# Reshaping a nanobody against an AraC family ligand-binding domain

The nanobody covers a surface of strands, flanking loops and a short helical stretch on its target, an AraC family ligand binding domain-containing protein from Vibrionaceae. Every structure and binding outcome here is computed, not measured.

Target: MNHQTVFNADRLPGRVIGIAADVGQHDSGMHQHHKGQLLYAPKGCMSFALEGAICILPPTKAVWIPPRVAHQAVMTNVVAYRSLYFDCSEINSPDKVTVIEVNELLRALIERMAFWPWDKNEQEMTH

Starting nanobody: EVQLQASGGGFVQPGGSLRLSCAASGSLLSINYVGWFRQAPGKEREFVSAISSQYGGYSYYADSVKGRFTISRDNSKNTVYLQMNSLRAEDTATYYCAPLLPDFSPSDYKYWGQGTQVTVSS

A model of the two together, with the target as the first chain:
């Protein structure tokens, strides 16, 4: 039901989908999707949960969540939320939840990708 | 955090037009996509349209509104607009604007606000 009336990362066009927003106190709820996800917040306090365990995600780290792994993102303050969703059907990717150190180059890459328009053949430029 | 407030709804006859506004309290550039959603009584909330905040303003439309509705943005006014033309009775709903956050549950999504009512009736 929900996936038919709201955007769902698996239903969005393209092999890499970026989502970026300033997200306040919020809880995504436990969910999963077919795309793998890189979750990152360069500013603010964010955590993630796997099967009831909650871990802090500091601004120097990102977490890779493999395809179909259930997870939950929790924000207790306003964070600079960044997510990248990857179609992993043709690439090697870690098969387990992996914490990744984020240096300045990787941070800049994540920021650029998170704000990049989604790949779509019917894109329409509006101003 | 950026808060979005929808306005501009009203009563209109079939075939008429309305323009909805979505005013942001902070910079739209902090959000990669802003979307319009609607919910009629007894129905689930559904996607209407979305526009990117950067990189030329890419736009997306639900099939039911393509060709009739036009989304646009004015970053200098921190506002997204939804121009609704050729309105039909089935467009009657409360319209909401919000950041596109596909991982977030609609029931827990604090950005819905009160919305703005659009009523299309003869």
């Amino acid at each position: 039901m929900n996936h038919q009336t709201v955007f769902n990362a698996d239903r969005l066009p393209g092999r890499v989908i970026g989502i970026a927003a300033d997200v306040g106190q919020h809880d995504s709820g436990m969910h999963q999707h077919h795309k793998g996800q890189l979750l990152y917040a360069p500013k603010g306090c964010m955590s993630f949960a796997l099967e009831g365990a909650i871990c802090i995600l500091p601004p120097t780290k990102a977490v890779w969540i493999p395809p179909r792994v259930a997870h939950q993102a929790v924000m207790t303050n306003v964070v600079a939320y960044r997510s990248l969703y990857f179609d992993c059907s043709e690439i090697n990717s870690p098969d387990k939840v992996t914490v990744i150190e984020v240096n300045e180059l990787l941070r800049a890459l994540i920021e650029r990708m998170a704000f990049w328009p989604w790949d779509k053949n019917e894109q329409e430029m509006t101003h | 955090e950026v808060q979005l407030q929808a306005s501009g709804g009203g009563f209109v006859q079939p075939g008429g037009s309305l323009r909805l506004s979505c005013a942001a309290s902070g910079s739209l550039l902090s959000i990669n996509y802003v979307g319009w959603f609607r919910q009629a009584p007894g129905k689930e909330r559904e996607f209407v349209s979305a526009i990117s905040s950067q990189y030329g303003g890419y736009s997306y439309y639900a099939d039911s509104v393509k060709g009739r509705f036009t989304i646009s943005r004015d970053n200098s006014k921190n506002t997204v607009y939804l121009q609704m033309n050729s309105l039909r009775a089935e467009d009657t709903a409360t319209y909401y604007c919000a950041p596109l956050l596909p991982d977030f549950s609609p029931s827990d999504y604090k950005y819905w606000g009160q919305g703005t009512q659009v009523t299309v009736s003869s």

Numbering is sequential along each chain. Each mutant is built from, and compared with, the best design so far: the incumbent.

## S30F+N32M

Q: In CDR1, S30 grazes the target, while N32 hydrogen-bonds to the backbone of target G18, A20 and A114. What if both turn hydrophobic?

A: A large loss is predicted, with no reliable pose. Methionine cannot reproduce asparagine's side-chain hydrogen bonds, though phenylalanine's bulk may also matter.

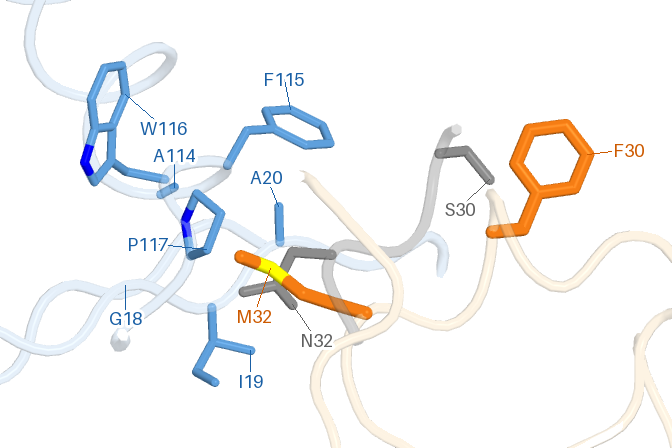
N32M and S30F near target G18, A20 and A114, with old side chains gray, new ones orange and target residues blue. Each close-up shows one of several predicted models, with close polar atoms joined by dashes; the text goes by what most predictions agree on, which may be fewer bonds.

## I31L+Y33K+F104D

Q: In CDR1, I31 brushes target A21 and Y33 lies against target P117 and W118. CDR3's F104 meets target V23, M75 and Y81. How do a leucine and two charges fare?

A: They are predicted to weaken binding greatly, leaving the pose uncertain. Charges probably suit these largely nonpolar patches poorly.

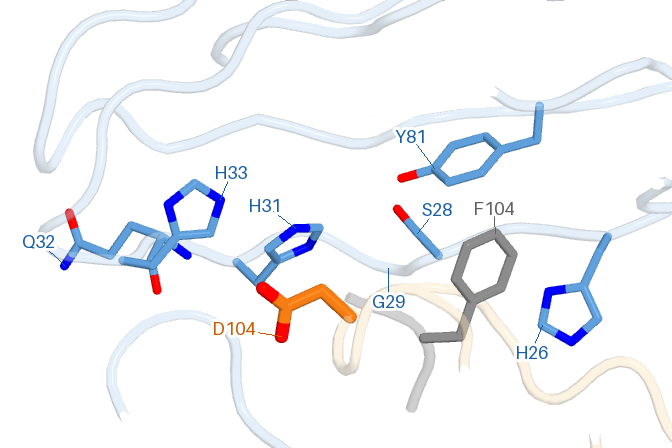
F104D laid onto the earlier pose, near target H26, S28 and Y81.

## S30W+G56L

Q: S30 skims target A20 to D22, and CDR2's G56 skims the target's C-terminus. What does enlarging both do?

A: The predicted effect is strongly negative. No dependable complex emerges, so crowding is only a guess.

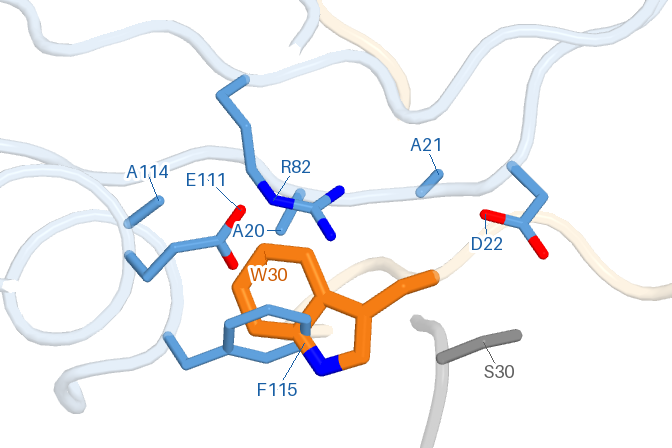
S30W laid onto the earlier pose, near target D22 and F115.

## Y58H+L101P+D103Y

Q: CDR2's Y58 touches target P117 and M125. In CDR3, L101 contacts target V23 and Y81, and D103 hydrogen-bonds to target H31, Q37 and Y85. What follows from replacing them?

A: A large predicted loss, without a trustworthy pose. Proline may distort CDR3, and tyrosine may not fit aspartate's polar site.

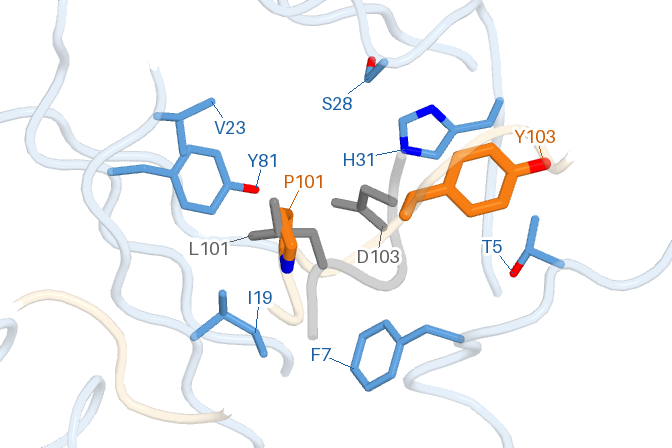
D103Y and L101P near target V23, H31 and Y81.

## Y33A+I51N

Q: Y33 both packs against target W118 and hydrogen-bonds to its backbone; CDR2's I51 has no lasting contact. What do alanine and asparagine bring?

A: They are predicted to destabilize the complex severely, and the binder cannot be placed reliably. Losing the ring and hydroxyl is a plausible cause, but I51N could also disturb the fold.

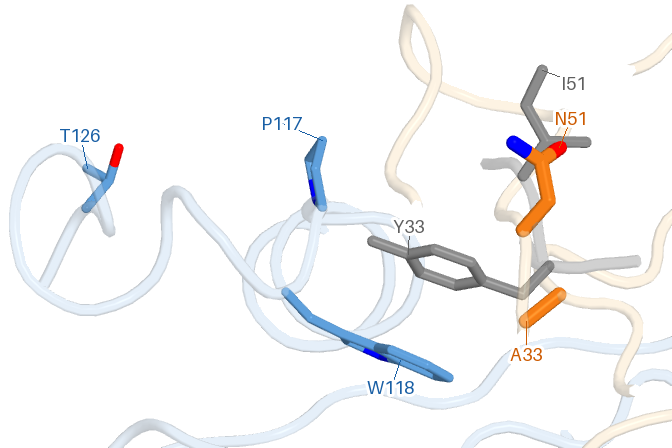
Y33A and I51N with target P117 and W118.

## I31L+S52N+G56S+F104Y

Q: I31 and G56 touch the target lightly, CDR2's S52 has no steady partner, and F104 rests on target V23, H26, S28, M75 and Y81. Where do these swaps lead?

A: To a predicted gain, and a new incumbent. L31 packs against target A21, binder S30 pairs backbones with target D22, and Y104 keeps only target H26. Closer CDR1 pairing with the strand may explain it, though no swap is isolated.

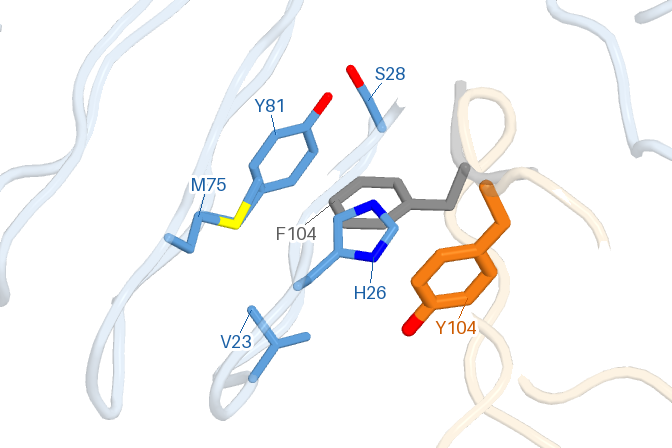
F104Y among target V23, H26 and Y81.

## D108N+K110G

Q: In CDR3, D108 sits against target D27, and K110 grazes target Q25. What happens without their charges?

A: The pair is predicted to strengthen binding and is carried forward. N108 touches target H26 and hydrogen-bonds to target D27's backbone; G110 has no stable contact. Relief of repulsion between the aspartates is a likely contributor.

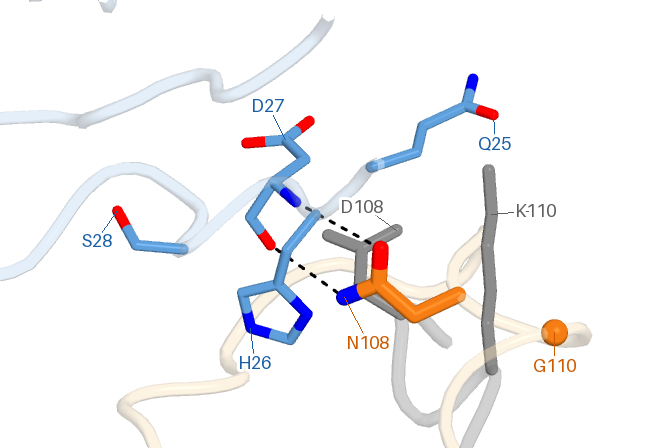
D108N and K110G beside target Q25, H26 and D27.

## S30Y+Y33P+S105A

Q: S30 now pairs with target D22, Y33 holds target W118, and CDR3's S105 touches target D27. How does this mutant compare?

A: Binding is predicted to weaken sharply, with no credible pose. Proline removes the aromatic ring and may bend CDR1, although the other swaps could contribute.

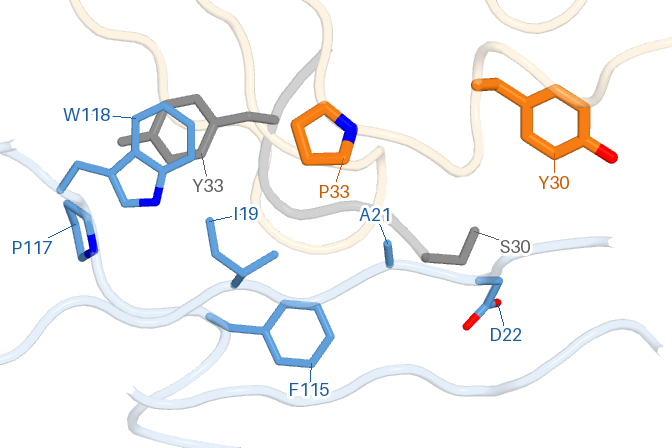
Y33P and S30Y near target D22, P117 and W118.

## N32F+L101I+D103H+Y104T

Q: N32 bonds to the target's backbone, L101 and D103 share target H26, and Y104 pairs backbones with target S28. What if all four change?

A: The predicted loss is large. The pose shifts: F32 packs against target A20, A21 and F115 without hydrogen bonds, and binder S30 releases target D22. H103 finds new partners, which apparently cannot compensate.

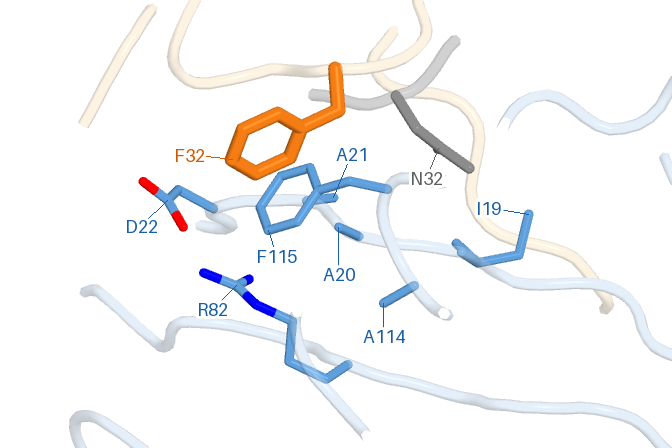
N32F beside target A20, A114 and F115.

## L31S+Y55N+Y58F+Y111N

Q: L31 touches target A21, CDR2's Y55 and Y58 flank target P117, and CDR3's Y111 meets target H26. What comes of smaller side chains?

A: A strongly negative predicted effect. S31 keeps its partner and F58 moves to target W118 and D119, but N55 disengages and N111 only grazes target Q25. Lost aromatic packing probably contributes.

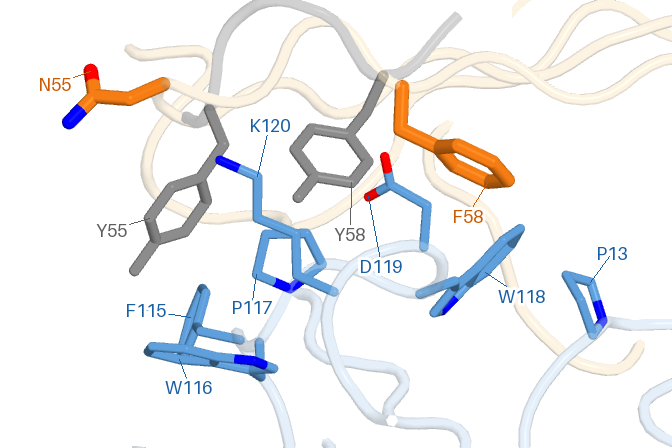
Y58F and Y55N around target W116, P117 and W118.

## Y33R+N52H+G57K+P99D

Q: Y33 covers target P117 and W118, the backbone of CDR2's G57 bonds to target K120, and N52 and CDR3's P99 make glancing contacts. How are ionizable replacements received?

A: They are predicted to destabilize the complex greatly. No convincing pose remains; the missing tyrosine, or lysine near target K120, might be responsible.

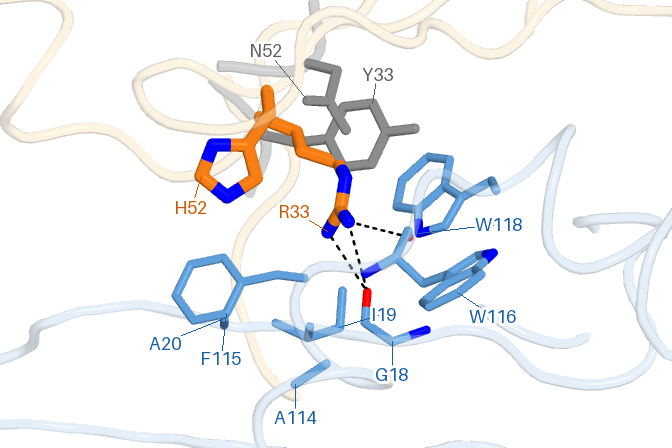
Y33R and N52H near target F115 and W118.

## Y55W+G57T+Y58F

Q: These CDR2 positions contact target W116, P117 and K120. What if the rings stay aromatic and glycine gains a side chain?

A: A loss is predicted. F58 retains its partners, W55 keeps only target P117, and T57 loses the bond to target K120. The loop may depend on glycine's flexibility or tyrosine's shape.

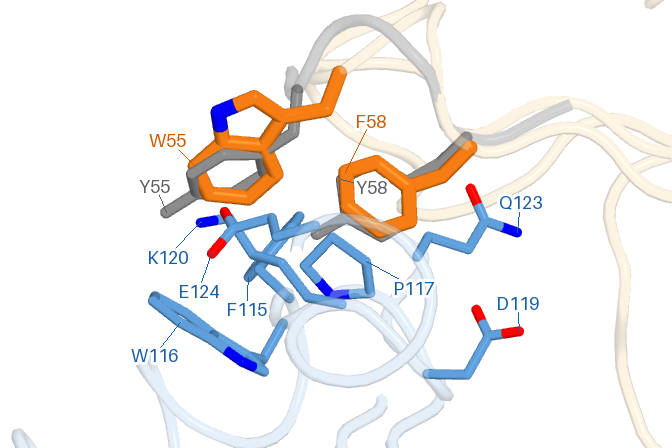
Y58F and Y55W near target W116, P117 and K120.

## S53V+L100F+Y109K

Q: CDR3's L100 touches target W118, while S53 in CDR2 and Y109 in CDR3 lack steady contacts. What does this combination do?

A: The predicted effect is positive, and the mutant becomes the incumbent. F100 spans target F7, L12 and W118, whereas V53 and K109 remain unengaged. Fuller hydrophobic packing is the likeliest reason, though untested alone.

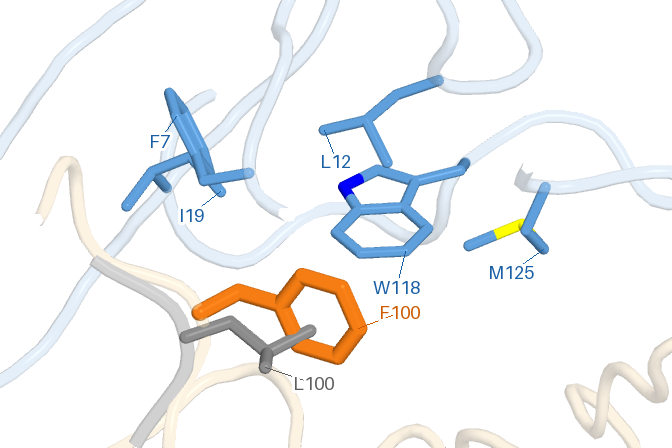
L100F among target F7, L12 and W118.

## F100P+K109Y+G110R

Q: F100 bridges that hydrophobic cluster; K109 and G110 have no lasting partners. How do these CDR3 swaps fare?

A: They are predicted to weaken binding. P100 keeps target F7 and W118 but misses L12, and the binder's framework Y60 loses hydrogen bonds to target W118 and D119. Proline probably underfills the site.

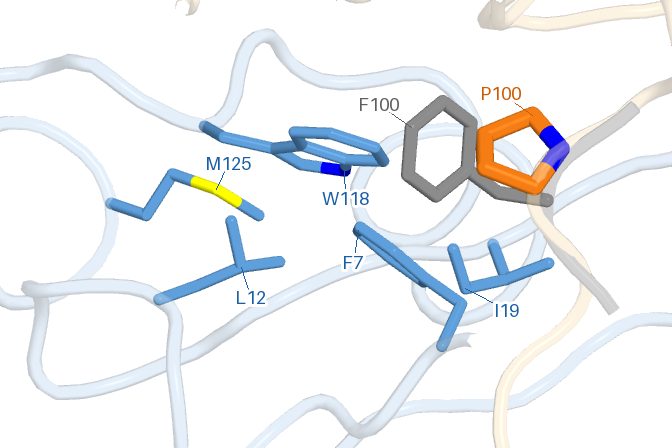
F100P among target F7, L12 and W118.

## L29M+N32W+Y33I+G57V

Q: CDR1's L29 brushes target F115, G57 brushes target K120, and N32 and Y33 bond to the target's backbone. What do hydrophobic replacements yield?

A: A large predicted loss. The binder docks differently, with W32 against target A21, V23, H26 and Y81, and I33 against target I19. This suggests the original pair helps set the orientation.

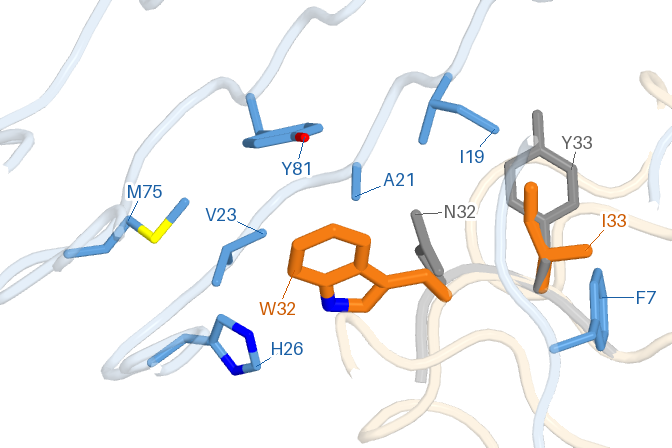
N32W and Y33I near target I19, V23 and Y81, with the old binder laid onto the new pose.

## L29R+Q54Y+F100L+L101I

Q: L29 and CDR2's Q54 border target F115, F100 spans target F7, L12 and W118, and L101 meets target A21, V23, H26 and Y81. What is the net effect?

A: The mutant is predicted to destabilize the complex. R29 and Y54 gain no partners, L100 reaches only target W118, and I101 trades target V23 and H26 for I19. A poorer CDR3 fit seems likely.

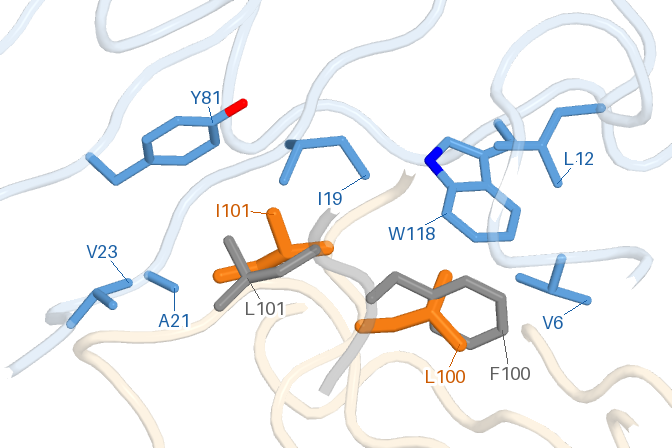
L101I and F100L near target I19, V23 and W118.

## Y104M+S105R

Q: Y104 packs against target T5, G29 and H31 and bonds to target F7's backbone; S105 hydrogen-bonds to target D27. What do methionine and arginine offer?

A: The predicted effect is negative. R105 forms a salt bridge with target D27, but M104 makes only glancing contacts. The ion pair apparently cannot repay tyrosine's lost network.

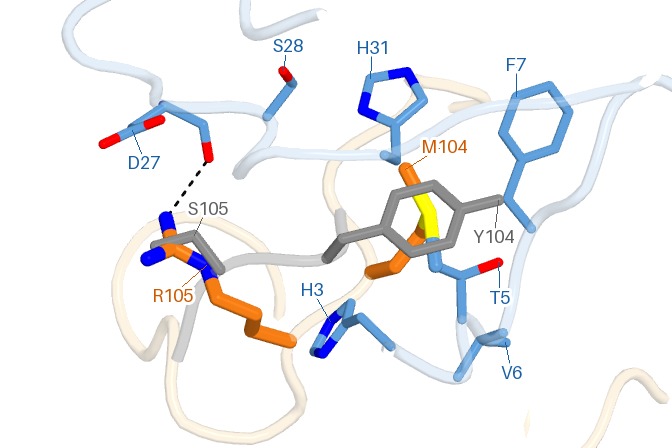
Y104M and S105R near target F7, D27 and H31.

## What this target wants

The best design carries I31L+S52N+S53V+G56S+L100F+F104Y+D108N+Y109K+K110G, a large predicted gain over the start.

Final nanobody: EVQLQASGGGFVQPGGSLRLSCAASGSLLSLNYVGWFRQAPGKEREFVSAINVQYSGYSYYADSVKGRFTISRDNSKNTVYLQMNSLRAEDTATYYCAPFLPDYSPSNKGYWGQGTQVTVSS

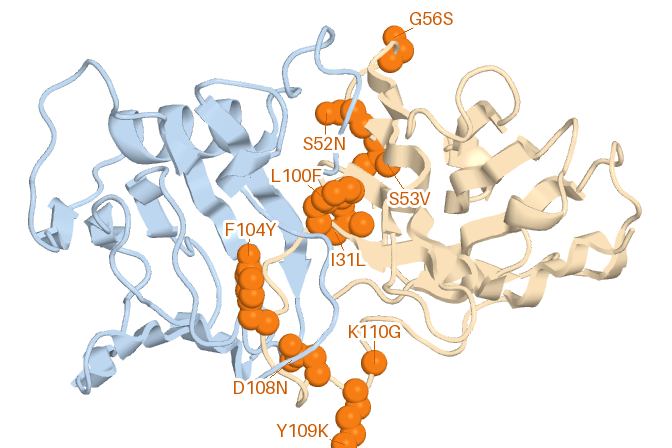
The final complex, with the target pale blue, the binder pale orange and changed side chains as orange spheres.

In CDR1, the predictions favor a small S30 and L31 along the target's strand, with N32 hydrogen-bonding to exposed backbone. They favor binder tyrosines 33, 55, 58 and 60 around the target's P117 and W118 loop, and glycine at binder position 57. In CDR3, they favor aromatic F100 in the hydrophobic cluster, L101 against target V23 and Y81, Y104 for both packing and hydrogen bonding, and neutral N108 beside target D27.

Because the swaps come in groups, these preferences remain inferences. The predictions argue against bulk at binder position 30, replacing N32 or Y33, new prolines in the contact loops, and negative charge beside target D27.